Client: How does a small helical binder hold a surface where greasy and aromatic side chains lie beside charged ones? The target is a bacterial hemerythrin domain-containing protein.

Target: MPPAALTIIRDEHRTLTAVLQGLQFLVKDVRDREIAPDFELFTIILDYIDVFPDRFHHPKENDHLFKRLRARTREADAVLDELEAEHAQGERLIHELRHALALWRVSGREGLAGFARAVDGYVDLHWTHMRKEEDVVMPLAERALAPEDWAAIDAAFRANDDPVFGAKPGQEFRRLFQLIVNLAPPPLGVGEAREAPKR

Starting minibinder: MSYETEFYLMAINIVETPVDFWVKYGDMSDEEKKELLEALLELYEKAEKYFEENGEDENAKEVKKAIRKVKKKLQ

A model of the two together, with the target as the first chain:
Amino acid sequence: MPPAALTIIRDEHRTLTAVLQGLQFLVKDVRDREIAPDFELFTIILDYIDVFPDRFHHPKENDHLFKRLRARTREADAVLDELEAEHAQGERLIHELRHALALWRVSGREGLAGFARAVDGYVDLHWTHMRKEEDVVMPLAERALAPEDWAAIDAAFRANDDPVFGAKPGQEFRRLFQLIVNLAPPPLGVGEAREAPKR
Amino acid sequence: MSYETEFYLMAINIVETPVDFWVKYGDMSDEEKKELLEALLELYEKAEKYFEENGEDENAKEVKKAIRKVKKKLQ
């Protein structure tokens, strides 16, 4: 009885990993090729990161998977405490990323290094975080949770009423989707972003 | 590899996972599901064209598989 819930969570981890790797690549590309940054694209990526982990991904873990695991065993309590604290830390780092992006937008090249460091810090938190979930928590859940726990988690995932990522697409996700589709295929990003003023 | 390649791979990942979740598990009408799948298909087809035109053969193959799956769901 492989749980659909773990497949869902692993897929969401895969998606976040790909987005974060893409973000690091885009920042590196701007730096190494000395090209104009596409600040609208970076804003869209940060909007996704701000919304997706907190509203789509973490509630499935905190409110359902972790909650049921705590009820079945005390073995995971310490790592679950760390993971929940890291969810909160991630929220604070998103605000720092938005601040660093805004500073880059007005400060030119000096702001690039600050944004890149903030990106790397956020990414490092999430690499470590997701590895704990997949390497420690998921194996414990497979051993400790009973079939009725998995059935309840699966039902709760389907009943999710989050206004952004609940049972159907919320307005914020629809906006992000439209922005992404409208940017592809960009002839060089949004408009002529690659022709930003020299500094 | 290229800025545009990374854009498409990232865009696909952002959109694909929540759409797959809502189509399988969401409280949506058949028409709402169709709308999401058609929008996803539009993104895939833009990516396929880019990948083919720019020699991204492995990425083009993967997107073609995804297009076939979406078209099957739209039947």

Consultant: It has to cover nonpolar surface without stranding charges away from water. Every complex discussed here is a computed model, and every binding outcome is a prediction drawn from it, with nothing measured.

Client: The first step is Y25->E, in the binder's first helix, where tyrosine rests against target I8 and R158.

Consultant: Predicted binding is improved, so this becomes the template, the best design so far and the basis for further replacements. Glutamate finds no stable partner. The binder shifts, bringing its P18 against target T15 and taking its Y3 off target L26 and L41. The gain may reflect that repositioning.

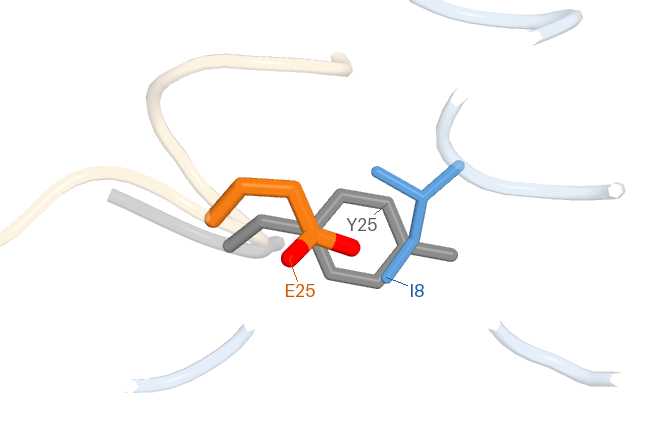
Y25->E near target I8, with the old binder overlaid on the new pose, the old side chain gray, the new one orange and target residues blue. Each close-up shows one of several predicted models, with close polar atoms joined by dashes; a bond that most other predictions lack is treated as absent in the text.

Client: What about P18->T, W22->H and L40->I together? The proline touches target T15 and F173, the tryptophan target P169 and F173, and the leucine grazes target F177.

Consultant: The calculation strongly disfavors them and yields no reliable placement. Making nonpolar contacts more polar plausibly costs burial, though no single replacement can be blamed.

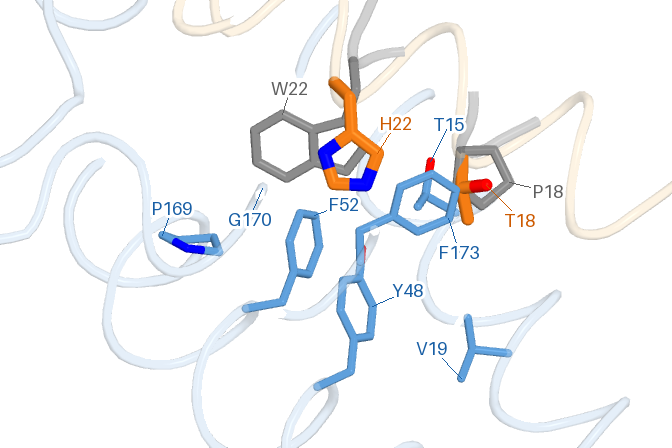
W22->H and P18->T overlaid on the earlier pose, near target T15, P169 and F173.

Client: Next come F7->V, Y8->T and D27->H. Binder F7 lies against target L183, A184 and P185, binder Y8 also meets P185, and D27, in the binder's loop, has no lasting contact.

Consultant: This variant underperforms in silico and cannot be placed with confidence. Small, beta-branched residues probably cover less of the target and suit a helix less well, but their effects are not separated.

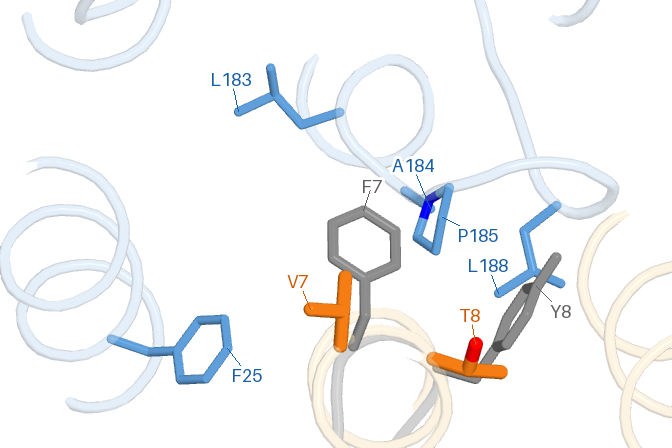
F7->V and Y8->T beside target F25, L183, A184 and P185.

Client: And E6->L alone? That first-helix glutamate leans on target F25.

Consultant: Predicted binding is sharply reduced, and no dependable pose emerges. Leucine looks a natural partner for an aromatic ring, so the contact does not explain the loss.

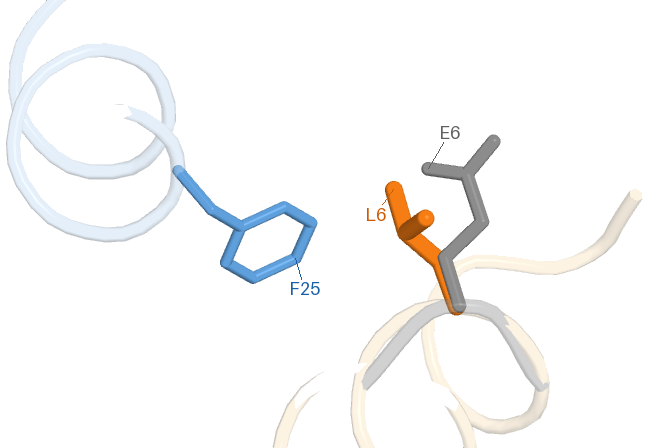
E6->L overlaid on the earlier pose, beside target F25.

Client: Suppose E6->W comes with Y8->L and L43->F. The old residues touch target F25, P185 and, faintly, V181, respectively.

Consultant: The combination is predicted to be very harmful. With no trustworthy pose the cause is uncertain, although losing the glutamate may contribute.

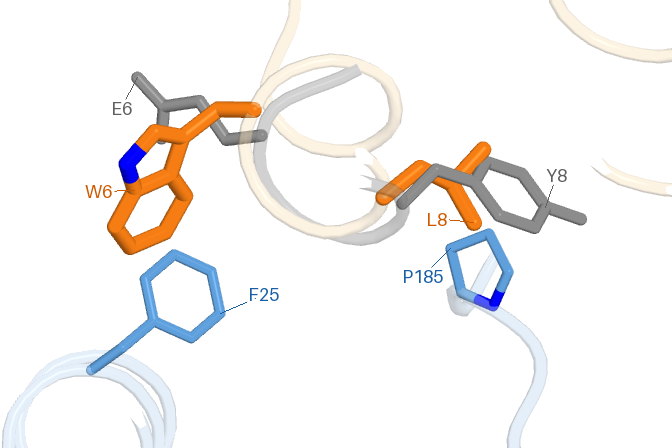
E6->W and Y8->L overlaid on the earlier pose, with target F25 and P185.

Client: How do E6->R, P18->A and E32->I fare? Binder E6 meets target F25, binder P18 meets target T15 and F173, and E32, in the binder's second helix, brushes target R174.

Consultant: They underperform badly in silico, leaving the placement unresolved. Charge reversal, loss of the proline ring or loss of the second acid could each matter.

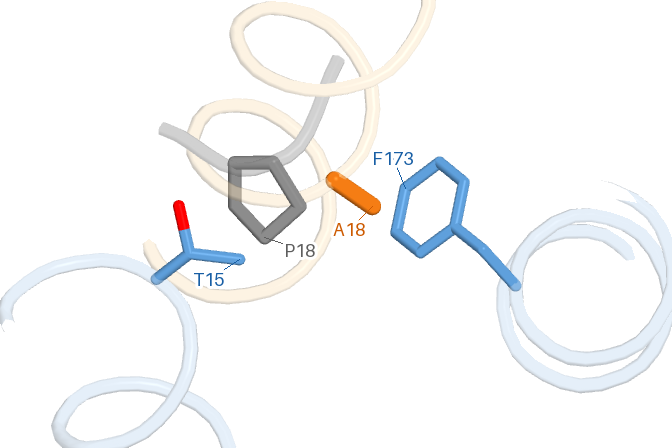
P18->A overlaid on the earlier pose, near target T15 and F173.

Client: What does E6->I do by itself, at that same contact with target F25?

Consultant: It is predicted to bind far more weakly, again without a credible pose. Together with leucine, it suggests that this position needs polarity or negative charge. The template still carries only Y25->E.

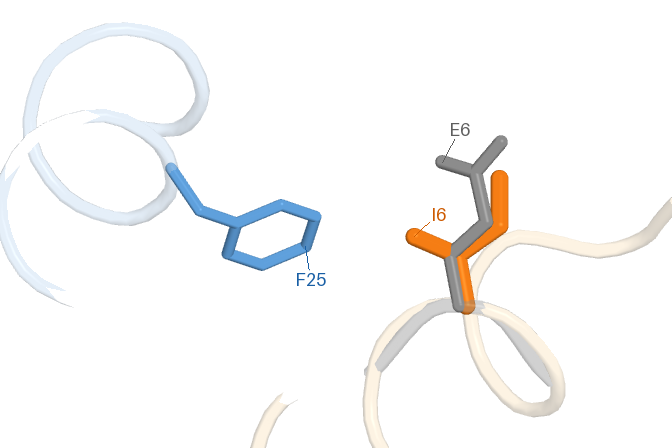
E6->I overlaid on the earlier pose, next to target F25.

Client: The next step is I14->M. This isoleucine, midway along the first helix, contacts target V19 and I180.

Consultant: Predicted binding is greatly improved, and the replacement joins the template. Methionine keeps those partners and also reaches target G22, I45 and L176. Its longer, flexible chain probably fits deeper between the target's helices. Nearby, binder F21 gains target D11 and F52, and binder W22 hydrogen-bonds to target Y48.

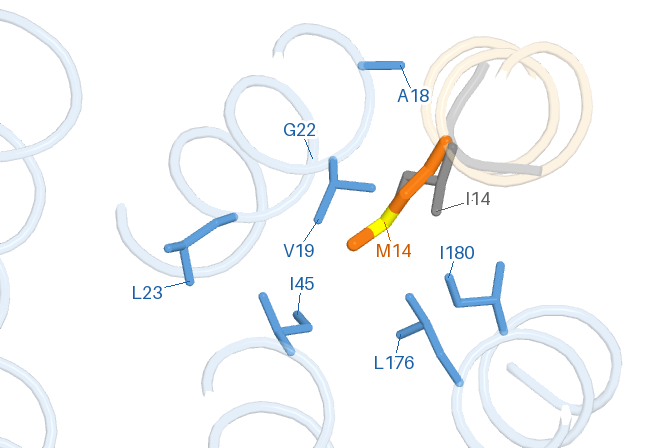
I14->M among target V19, G22, I45, L176 and I180.

Client: Now take E25->Y, D27->N and A39->L. Binder E25 touches target I8 and sits near the like-charged target D11. Binder D27 has no steady partner, and binder A39 skims target V181.

Consultant: The calculation strongly favors this set, and all three carry forward. The restored tyrosine lies against target I8 and hydrogen-bonds to target D11, asparagine meets target A167, and leucine reaches target Q178. Binder E32 also forms a salt bridge with target K168. Relieved repulsion and added packing may both help, but tyrosine cannot take the credit alone, especially as removing it is favored in the starting design.

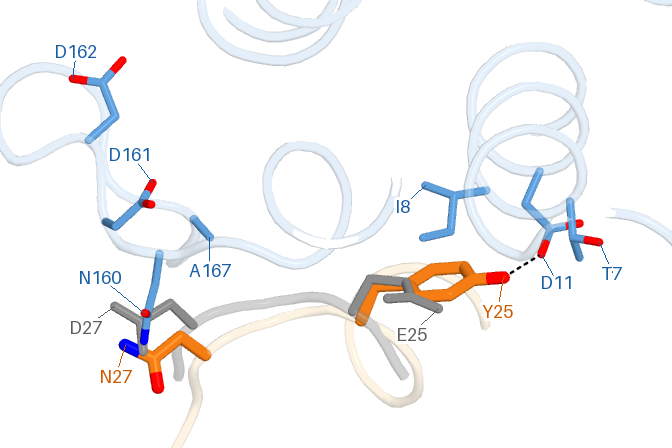
E25->Y and D27->N with target I8, D11 and A167.

Client: What of K24->Q? This first-helix lysine forms a salt bridge with target D11.

Consultant: Predicted binding is essentially unchanged, and the template keeps lysine. Glutamine hardly reaches the aspartate, so the bridge seems to add little, perhaps because water competes for both charges.

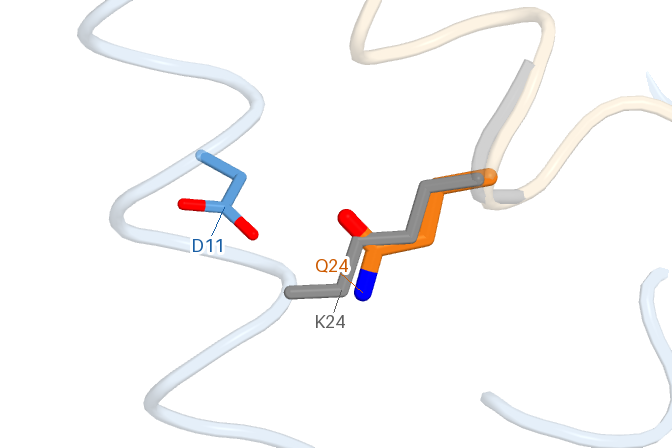
K24->Q beside target D11.

Client: And E6->D, where the glutamate still rests on target F25?

Consultant: It is predicted to be harmless, though it is not adopted. Aspartate holds the same contact. Although the template has changed since the leucine and isoleucine steps, the pattern suggests that acidic or polar character matters more here than length.

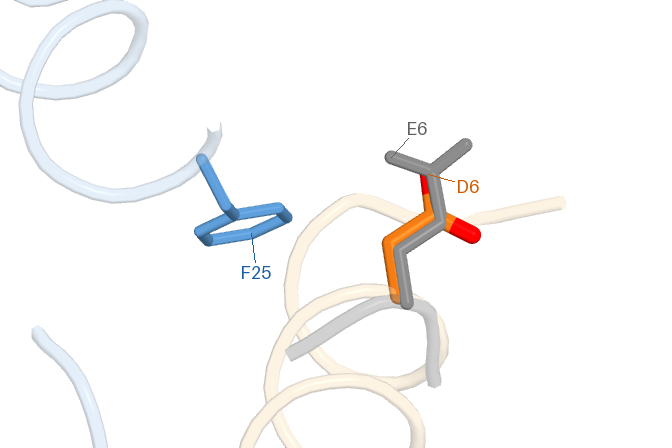
E6->D beside target F25.

Client: How about W22->F? The tryptophan now sits among target F52, F56, P169 and F173.

Consultant: The two perform about equally in silico, so tryptophan stays. Phenylalanine retains those neighbors and adds target F177. Either large nonpolar ring apparently satisfies this aromatic cluster.

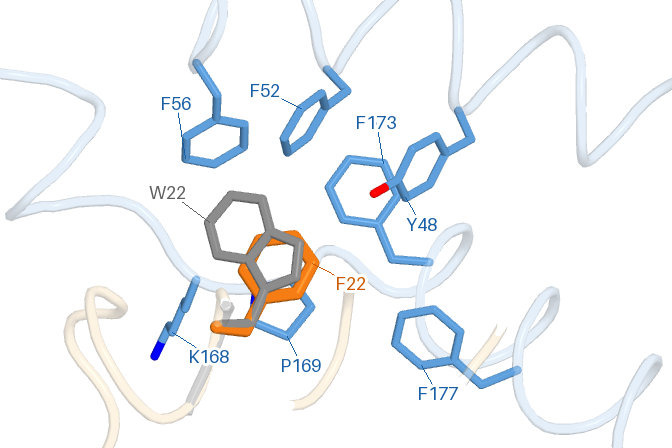
W22->F among target F52, F56, P169, F173 and F177.

Client: Then E32->L, replacing the glutamate paired with target K168?

Consultant: The calculation has no clear preference, and the template stands. Leucine settles against target G170 and R174, while binder N27 hydrogen-bonds to the backbone of target N160. These gains may offset losing the salt bridge and the packing on target P169.

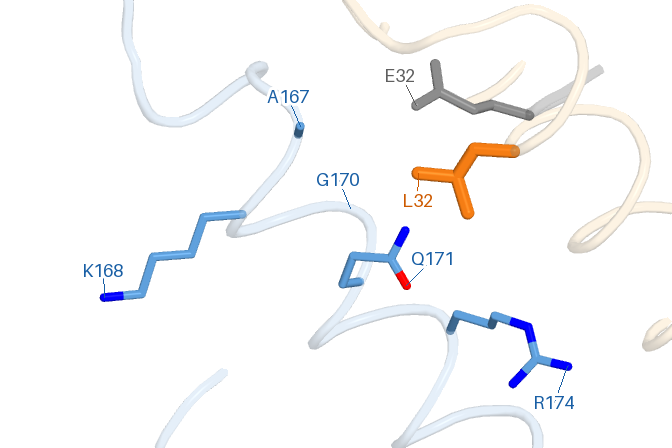
E32->L near target K168, G170 and R174.

Client: Consider P18->W, Y25->F and K46->F. The proline touches target T15 and F177, and the tyrosine hydrogen-bonds to target D11. The lysine, in the second helix, hydrogen-bonds to the backbone of target V181 and A184.

Consultant: This variant is predicted to bind much more weakly and is set aside. Binder F25 and F46 keep some packing but cannot make those hydrogen bonds. Tryptophan meets target Y48, P169 and F173, the pose shifts, and binder F7 and Y8 leave target P186. Added bulk and lost polar bonds are both plausible causes.

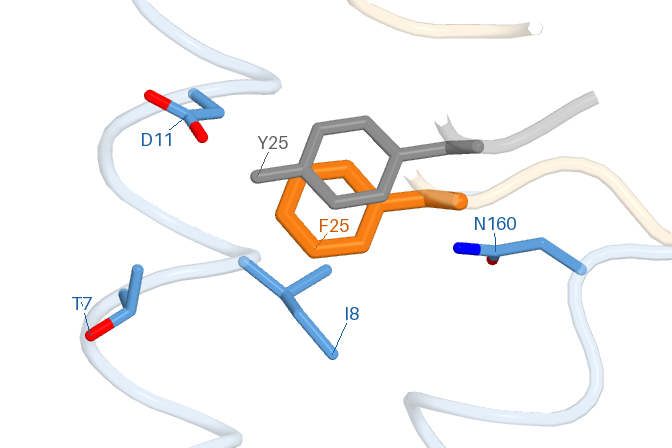
Y25->F near target I8 and D11.

Client: What happens with E42->A? That second-helix glutamate lies against target V181.

Consultant: Predicted binding stays about level, so glutamate remains. Alanine only grazes the valine, which suggests that this contact is peripheral.

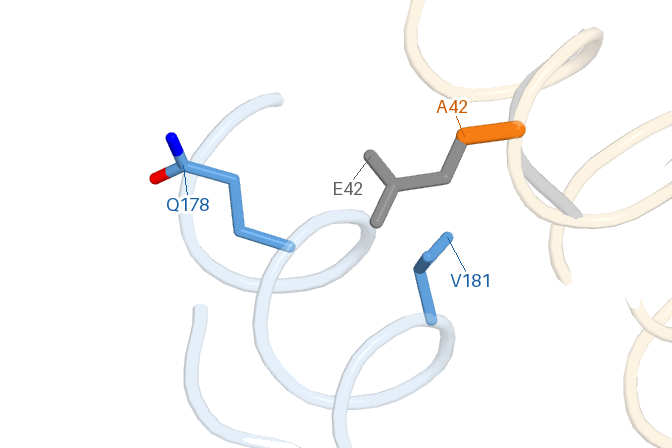
E42->A near target Q178 and V181.

Client: Which design comes out best overall?

Consultant: The one carrying I14->M, D27->N and A39->L, with its original Y25 back in place. It far outperforms the start in silico, and its interface is modeled with confidence.

Its sequence: MSYETEFYLMAINMVETPVDFWVKYGNMSDEEKKELLELLLELYEKAEKYFEENGEDENAKEVKKAIRKVKKKLQ

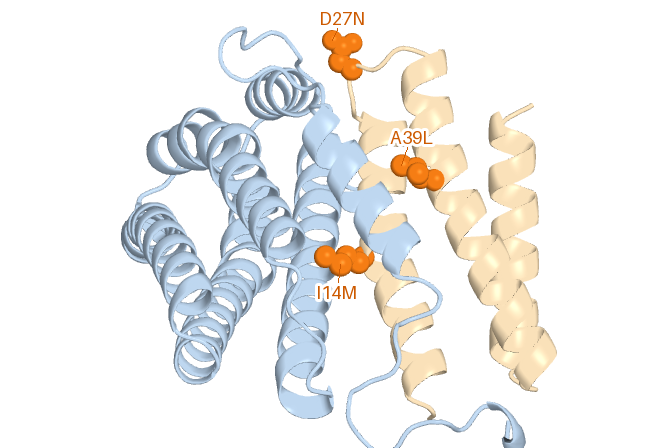
The whole final complex, with the target pale blue, the binder pale orange and side chains that differ from the start as orange spheres.

Client: So what does this target want from a binder?

Consultant: The predictions favor a first helix with a largely nonpolar face. The clearest single gain is flexible methionine at binder position 14, reaching among target V19, I45 and I180. Tryptophan or phenylalanine suits position 22, against the target's aromatic cluster, and position 6 does best with an acid.

Evidence from combined replacements is less certain. On the binder, it favors aromatics at 7 and 8 against the target loop around A184, proline at 18, tyrosine at 25 together with asparagine at 27 and leucine at 39, and lysine at 46 to bond with the target's backbone. The charges at 24, 32 and 42 each appear dispensable. The predictions argue against hydrophobic residues at 6, and against combinations that shrink the aromatics at 7 and 8, replace the proline or remove the hydrogen bonds at 25 and 46.